Client: The target is the phage gp6-like head-tail connector protein from Peptoanaerobacter stomatis: MFKVDYSYYKNEYGGKLSEGEFRPLCISACSLVDMYTFNRIKSDNVIDEVKNAVCELVDFINARTDEKIISSEKIGQGSVTYDTKYEKSLDNSAYDIVRKHLIHTGLMYRGK

The starting nanobody, numbered sequentially like the target, is: EVQLVESGGGLVQAGGSLRLSCVASGITGGSFLTAWYRQPPGNERDWVATILFGRTGYADSVKGRFTVSRDNAKNTLYLQMNSLEPEDTATYYCWDQLHRIWGQGTLVTVSS

Folding the sequences together gives this model.
């Protein structure tokens, strides 16, 4: 899986998270981008549009983590029930973020 | 107060299977278990698998052999590990993105 450096997030993208907060979110964001791009991104050729998509996803995931408990209106004993409709809306939003950055790169086209 | 408890580790022969579980304890507001990591002896902690927004992602070294899943009713994260190799020997940790904490880990040892 490709990577995006914290120095890019902080200094080029202008992100506000600390390195400790960024690292696990960055792995999640890169995993989503790989899925939306059908694993087309090679570790030796990570273009700026991909880096920017990852950085925006990091901030998006971070913000939605804080909201997760509020959107789950019922908590059973020892469990949390996810709203499937809300989860789909989060996936759609994450996809739209990636598409915004990568629409002109060909990385997301659903080819043969 | 808040703790993640991984379980299901042990000694297994190469080619074998294990199923790891992670549950959160001491949590009244729920948890957001999104990922498995592992730390091989004498090495840094490496990402293994993520489940986020209903999507799954895997490190290249485990893709096709490991499956991450979550039982939202039990608030339990699972890692099904098949076709285990000696290189899979590590302490396995789950990640709670809401509380940004790791579990104590469960040791998996794969013998040749």
């Amino acid at each position: 899986m490709f990577k995006v450096d914290y120095s890019y997030y902080k200094n080029e993208y202008g992100g506000k998270l600390s390195e400790g907060e960024f690292r696990p979110l960055c792995i999640s964001a890169c995993s989503l981008v790989d899925m939306y791009t059908f694993n087309r991104i090679k570790s030796d050729n990570v273009i700026d549009e991909v880096k920017n998509a990852v950085c925006e996803l990091v901030d998006f995931i971070n913000a939605r983590t804080d909201e997760k408990i509020i959107s789950s209106e019922k908590i059973g004993q020892g469990s949390v029930t996810y709203d499937t409709k809300y989860e789909k809306s989060l996936d759609n939003s994450a996809y739209d973020i990636v598409r915004k950055h990568l629409i002109h790169t060909g990385l997301m086209y659903r080819g043969k | 107060e808040v703790q993640l408890v991984e379980s299901g580790g042990g000694l297994v022969q190469a080619g074998g299977s294990l199923r790891l579980s992670c549950v959160a304890s001491g949590i009244t507001g729920g948890s957001f278990l999104t990922a498995w990591y592992r730390q091989p002896p004498g090495n840094e902690r490496d990402w293994v698998a993520t489940i986020l927004f209903g999507r799954t992602g895997y490190a290249d070294s485990v893709k096709g052999r490991f499956t991450v899943s979550r039982d939202n009713a039990k608030n339990t994260l699972y890692l099904q590990m098949n076709s285990l190799e000696p290189e899979d020997t590590a302490t396995y940790y789950c990640w709670d993105q809401l509380h940004r904490i790791w579990g104590q880990g469960t040791l998996v040892t794969v013998s040749s």

Consultant: All structures and binding changes here are computed, not measured.

Client: Verdict on Gly29Glu, Phe32Tyr and Phe53Leu in the binder?

Consultant: Predicted to be strongly detrimental. No reliable pose emerges, so the cause is uncertain. In CDR2, Phe53 originally lies against target Leu32, Phe60, Ile61, Leu90, Asp91 and Ala94, a mostly hydrophobic patch that leucine may fill less well.

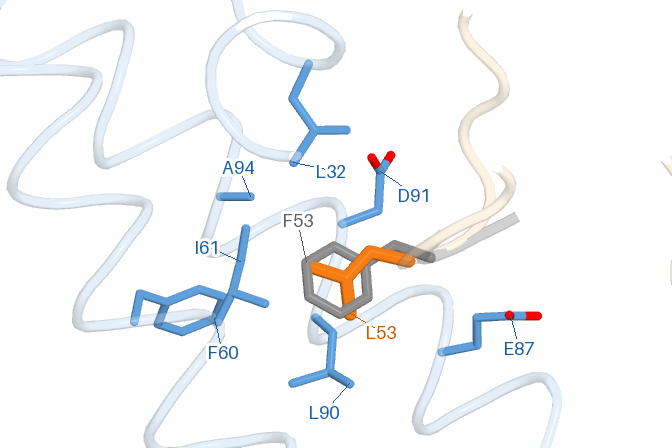
Phe53Leu overlaid on the earlier pose near target Phe60, Ile61 and Leu90, with the old side chain gray, the new orange and target residues blue. In every panel, a dashed line is a polar contact in that particular model; some don't hold up in repeat predictions, and the text doesn't count them.

Client: Would the Trp95Leu, Leu98Ile variant be preferred over the running best?

Consultant: No, the starting design is predicted to bind better. In CDR3, Leu95 still meets target Pro24, but position 98 leaves target Ile69 and only grazes Thr65, perhaps sacrificing useful nonpolar contact.

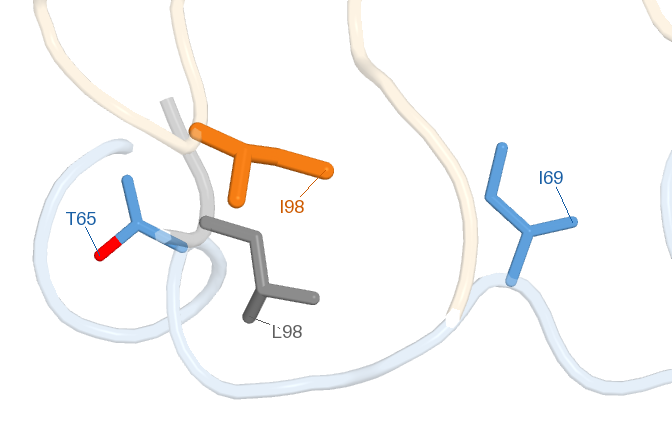
Leu98Ile with target Thr65 and Ile69.

Client: What's the verdict on Gly29Ala with Phe32Pro?

Consultant: Favourable: predicted binding improves, making this the running best. The pose shifts, and CDR1 position 32 trades target Tyr82 for Thr65 and Ile69. Ala29 brushes target Ile70, and binder Gly30 gains a backbone hydrogen bond with Ile69. Both substitutions restrict the backbone, which may steady the loop.

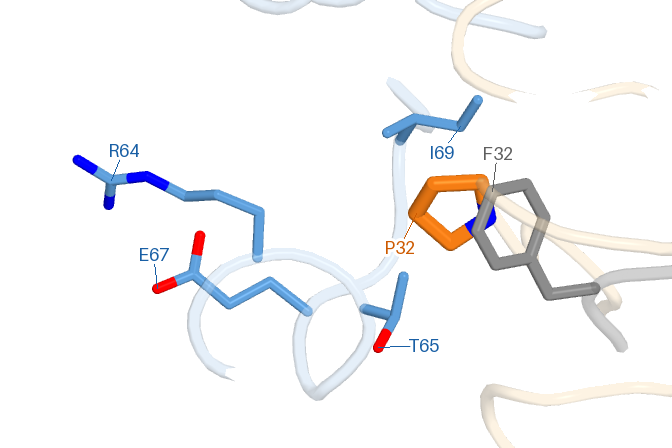
Phe32Pro near target Thr65 and Ile69, with the old binder overlaid on the new pose.

Client: If you tried Ala29Val, Ser31Leu, Gly57Ser and Arg100Gln, what would you anticipate?

Consultant: A predicted decline. Gln100 cannot keep arginine's salt bridge to target Asp66, and the other new side chains touch little or nothing. The binder shifts, losing its Pro32 packing and Gly30 hydrogen bond.

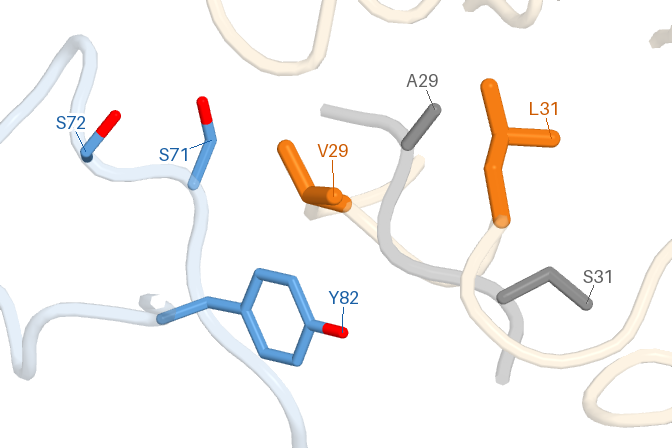
Ala29Val and Ser31Leu with target Ser71, Ser72 and Tyr82.

Client: Verdict on Pro32Arg, Leu33Phe and Gly54Pro?

Consultant: Severely detrimental in the prediction, with no dependable pose. Beforehand, Pro32 and Leu33 both sit against target Thr65, and the Gly54 backbone hydrogen-bonds to target Glu87. Larger residues might crowd that fit, and proline lacks a backbone NH to donate.

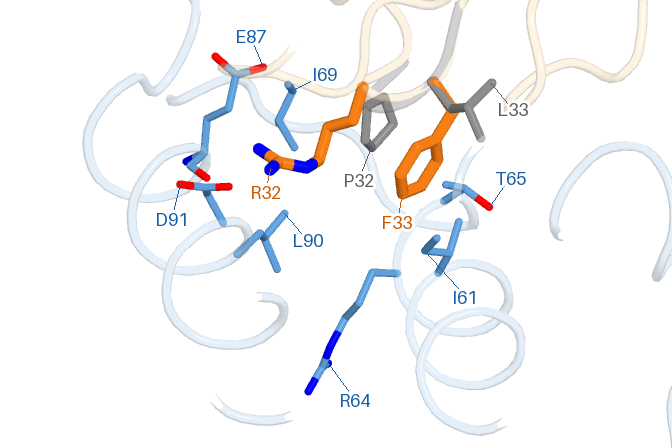
Pro32Arg and Leu33Phe overlaid on the earlier pose near target Ile61, Thr65 and Ile69.

Client: Would Arg55Pro with Tyr58Gln beat the running best?

Consultant: No, the running best is predicted to bind far better, and the candidate has no convincing placement. Tyr58 only skims the target, but Arg55 covers target Leu32, Met35 and Tyr36 and forms a salt bridge with Asp91. Proline probably cannot replace that reach.

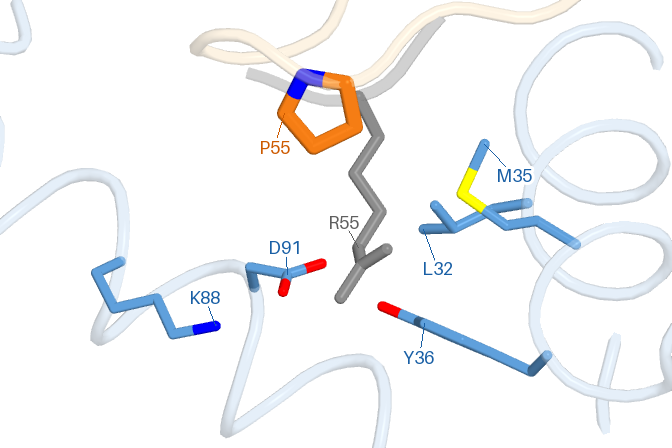
Arg55Pro overlaid on the earlier pose near target Leu32, Met35, Tyr36 and Asp91.

Client: What's the verdict on Ala29Lys with Leu98Phe?

Consultant: Neutral. Predicted binding is about unchanged, so neither is kept. Lys29 makes only glancing contacts, while position 98 moves from target Asp66, Glu67 and Lys68 to Arg64 and Thr65. In the shifted pose, binder Pro32 swaps target Thr65 and Ile69 for Leu90; gains and losses seem to cancel.

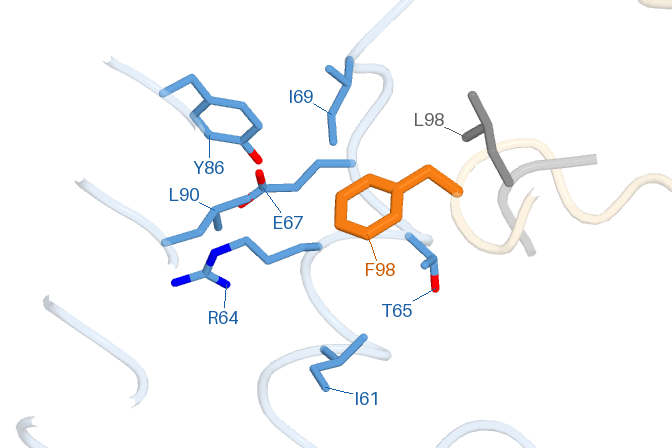
Leu98Phe with target Arg64, Thr65 and Glu67.

Client: What would you anticipate from Thr28Ile, Leu33Val, Gly54Leu and Leu98Phe?

Consultant: Weaker predicted binding. Position 28 loses its backbone hydrogen bond to target Lys68, and the shorter Val33 no longer reaches target Ser28 or Thr65. Leu54 rests on target Glu87 and Lys88 without glycine's hydrogen bond. Phe98 again finds target Arg64 and Thr65, so the other three look likelier causes.

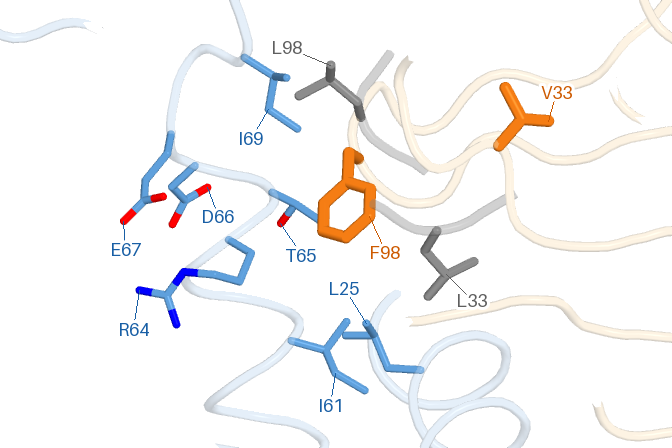
Leu98Phe and Leu33Val with target Arg64, Thr65 and Ile69.

Client: Verdict on Leu52Ile and His99Arg?

Consultant: Neutral by prediction, so the running best stands. Ile52 keeps leucine's partners, target Ser28, Leu32 and Ile61. Arg99 adds a salt bridge to target Glu73 where histidine had no lasting contact, but binder Gly30 loses its hydrogen bond, possibly offsetting that.

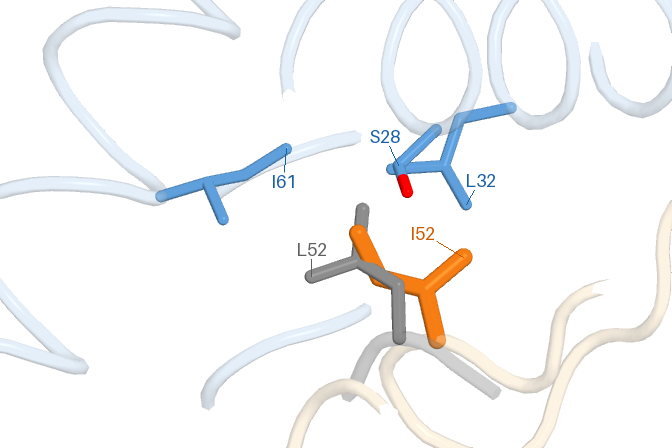
Leu52Ile with target Ser28, Leu32 and Ile61.

Client: Would the Gly30Ser, Leu98Lys, His99Tyr variant be preferred?

Consultant: Yes, it is predicted to bind better and becomes the running best. Lys98 replaces leucine's packing with hydrogen bonds to the backbone of target Thr65 and Glu67, plausibly suiting that polar stretch. Binder Thr50 gains a hydrogen bond to target Ser28. Ser30 gives up the backbone bond to target Ile69, and Tyr99 makes no stable contact.

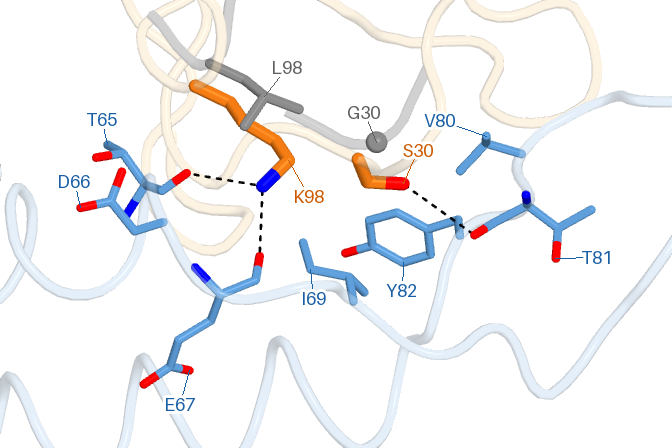
Leu98Lys and Gly30Ser with target Thr65, Glu67, Ile69 and Tyr82.

Client: What's the verdict on Thr28Leu, Phe53Ile and Tyr58His?

Consultant: Unfavourable, with much weaker predicted binding. Ile53 retains target Leu90 and Asp91 but loses Phe60, Ile61 and Ala94, suggesting it cannot span the patch as the ring does. Positions 28 and 58 have little contact before or after.

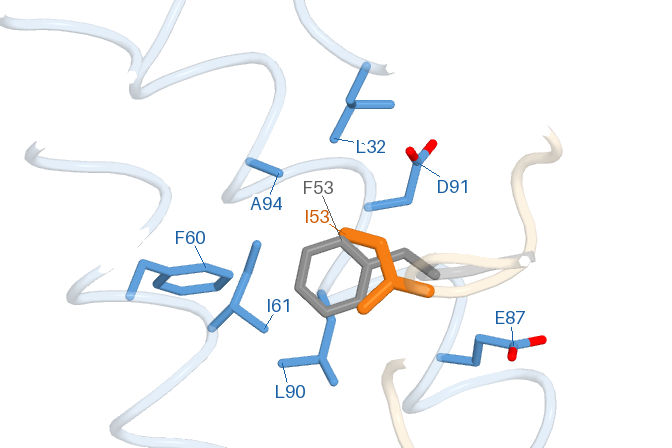
Phe53Ile with target Phe60, Ile61, Leu90, Asp91 and Ala94.

Client: If you tried Thr28Tyr, Pro32Ala and Leu33Val, what would you expect?

Consultant: A steep predicted decline. Positions 28 and 32 lose their faint contacts, Val33 only grazes target Ser28 where leucine fits against it, and binder Thr50 loses its hydrogen bond there. These modest changes don't fully explain so large a drop.

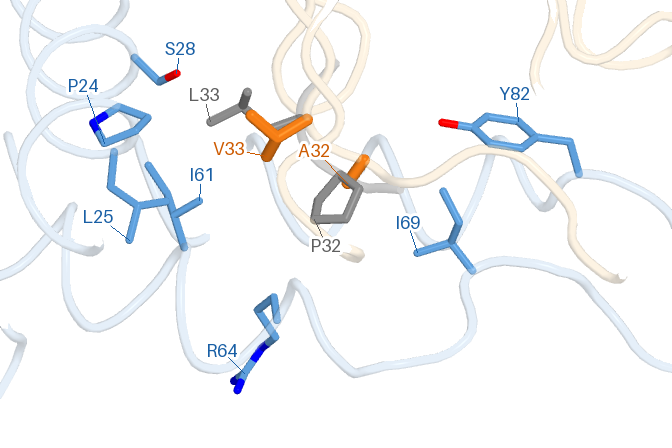
Leu33Val and Pro32Ala with target Ser28, Ile61 and Arg64.

Client: Verdict on Ala29Ile, Ser30Pro, Ser31Thr and Arg55Tyr?

Consultant: Predicted to be beneficial; all four enter the running best. Tyr55 gives up the salt bridge to target Asp91 but hydrogen-bonds to target Ser31 and its backbone, still covering Leu32 and Met35. A ring tipped with a hydroxyl seems suited to that mixed surface, though the credit can't be separated. Pro30 settles on target Tyr82, Thr31 brushes it, and position 29 leaves target Ile69.

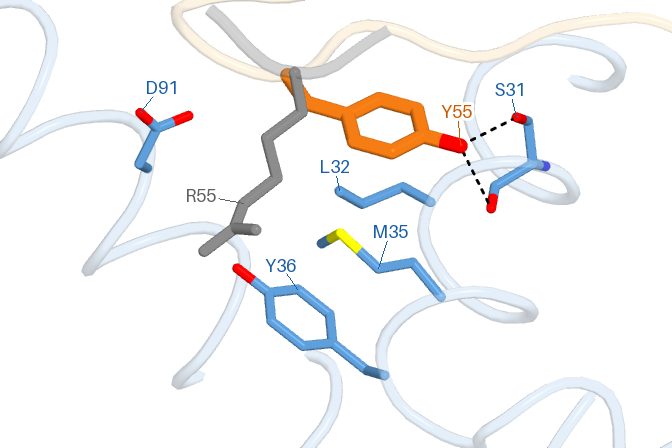
Arg55Tyr with target Ser31, Leu32, Met35 and Asp91.

Client: Would Pro30Tyr with Phe53Asn be preferred over the running best?

Consultant: No, predicted binding is far weaker, without a trustworthy pose. The candidate removes the proline resting on target Tyr82 and the ring meeting target Phe60, Arg64, Leu90 and Ala94. Small, polar asparagine is presumably a poor match for that largely oily site.

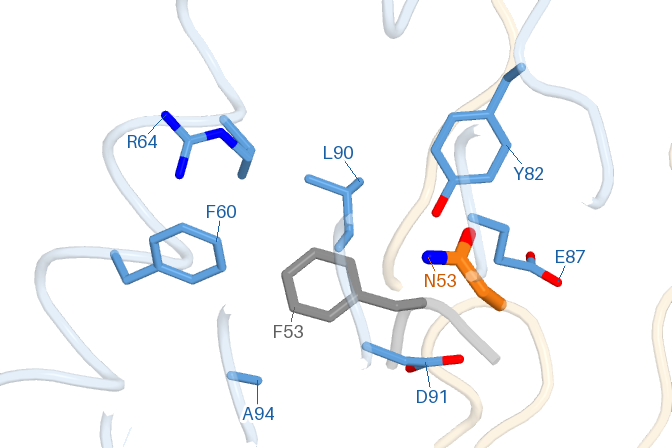
Phe53Asn overlaid on the earlier pose near target Phe60, Arg64, Leu90 and Ala94.

Client: What's the verdict on Pro32Val, Thr50Ser, Gly54Arg and Tyr55Leu?

Consultant: Very unfavourable for predicted binding. Val32 still meets target Arg64, and Ser50 keeps the hydrogen bond to target Ser28. However, Leu55 loses target Ser31 and Met35, and Arg54 leans on target Glu87 without glycine's backbone bond to Asp91. The missing hydrogen bonds may be the main cost.

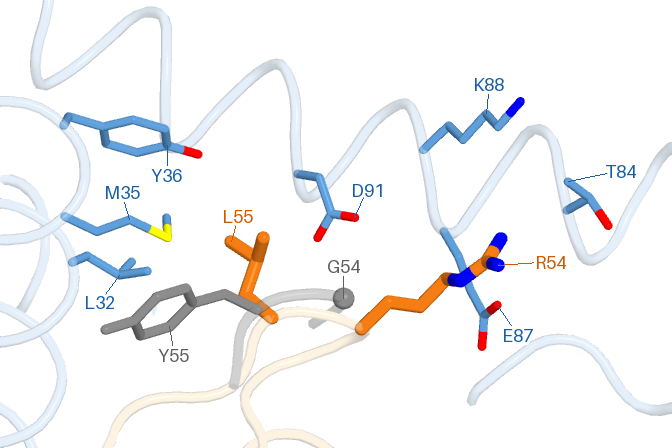
Tyr55Leu and Gly54Arg with target Leu32, Met35, Glu87 and Asp91.

Client: What would you anticipate from Leu33Ile, Tyr55Ser, Tyr99Phe and Arg100Ser?

Consultant: A large predicted decline. The pose shifts, and Ser55 merely brushes target Asp91, so a hydroxyl without tyrosine's reach seems insufficient. Ser100 loses arginine's salt bridge to target Glu21 and hydrogen bond to Asn62. Ile33 trades target Ser28 for Leu32, while position 99 stays out of contact.

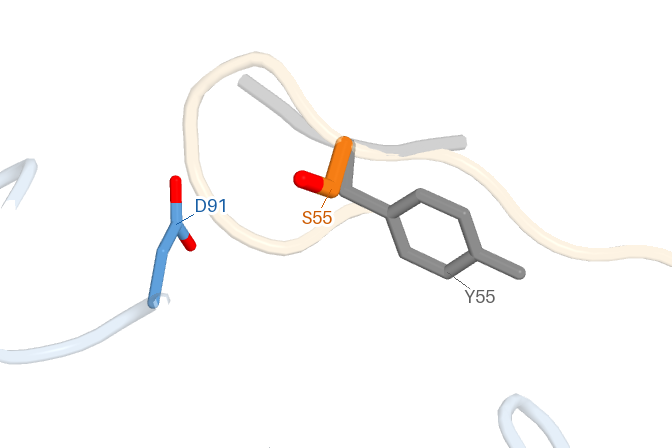
Tyr55Ser near target Asp91, with the old binder overlaid on the new pose.

Client: Which design comes out best overall?

Consultant: The one carrying Gly29Ile, Gly30Pro, Ser31Thr, Phe32Pro, Arg55Tyr, Leu98Lys and His99Tyr, with a confidently modelled interface and much stronger predicted binding than the start: EVQLVESGGGLVQAGGSLRLSCVASGITIPTPLTAWYRQPPGNERDWVATILFGYTGYADSVKGRFTVSRDNAKNTLYLQMNSLEPEDTATYYCWDQKYRIWGQGTLVTVSS

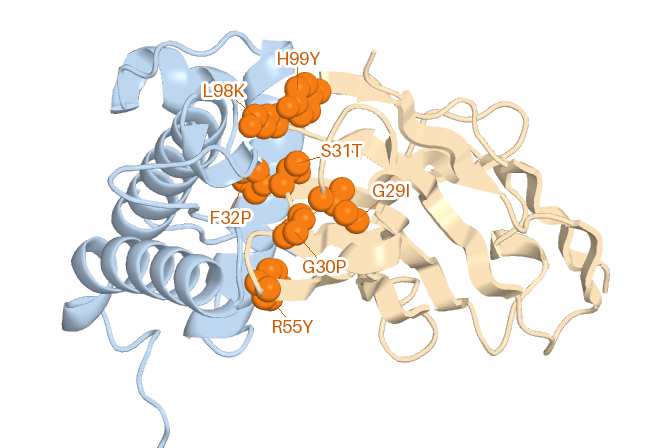
The final complex, with the target pale blue, the binder pale orange and side chains that differ from the start as orange spheres.

Client: So what does this target want from a binder?

Consultant: The predictions favour an interface centred on CDR2: aromatic Phe53 against target Phe60, Leu90 and Ala94, flexible Gly54 bonding to Asp91, and Tyr55 reaching target Ser31, Leu32 and Met35. Binder position 52 appears to accept leucine or isoleucine.

Around that, they favour binder Leu33 and Thr50 at target Ser28, prolines at 30 and 32 against target Tyr82 and Arg64, Lys98 beside target Thr65, and Arg100 pairing with target Glu21. Binder Trp47 and Trp95 supply broad rings against target Ile27 and Pro24, respectively.

Substitutions always come in groups, so individual roles remain inferences. Still, the predictions argue against losing the ring at binder position 53, enlarging Gly54, putting proline, leucine or serine at 55, or replacing Thr28, Leu33 or Arg100.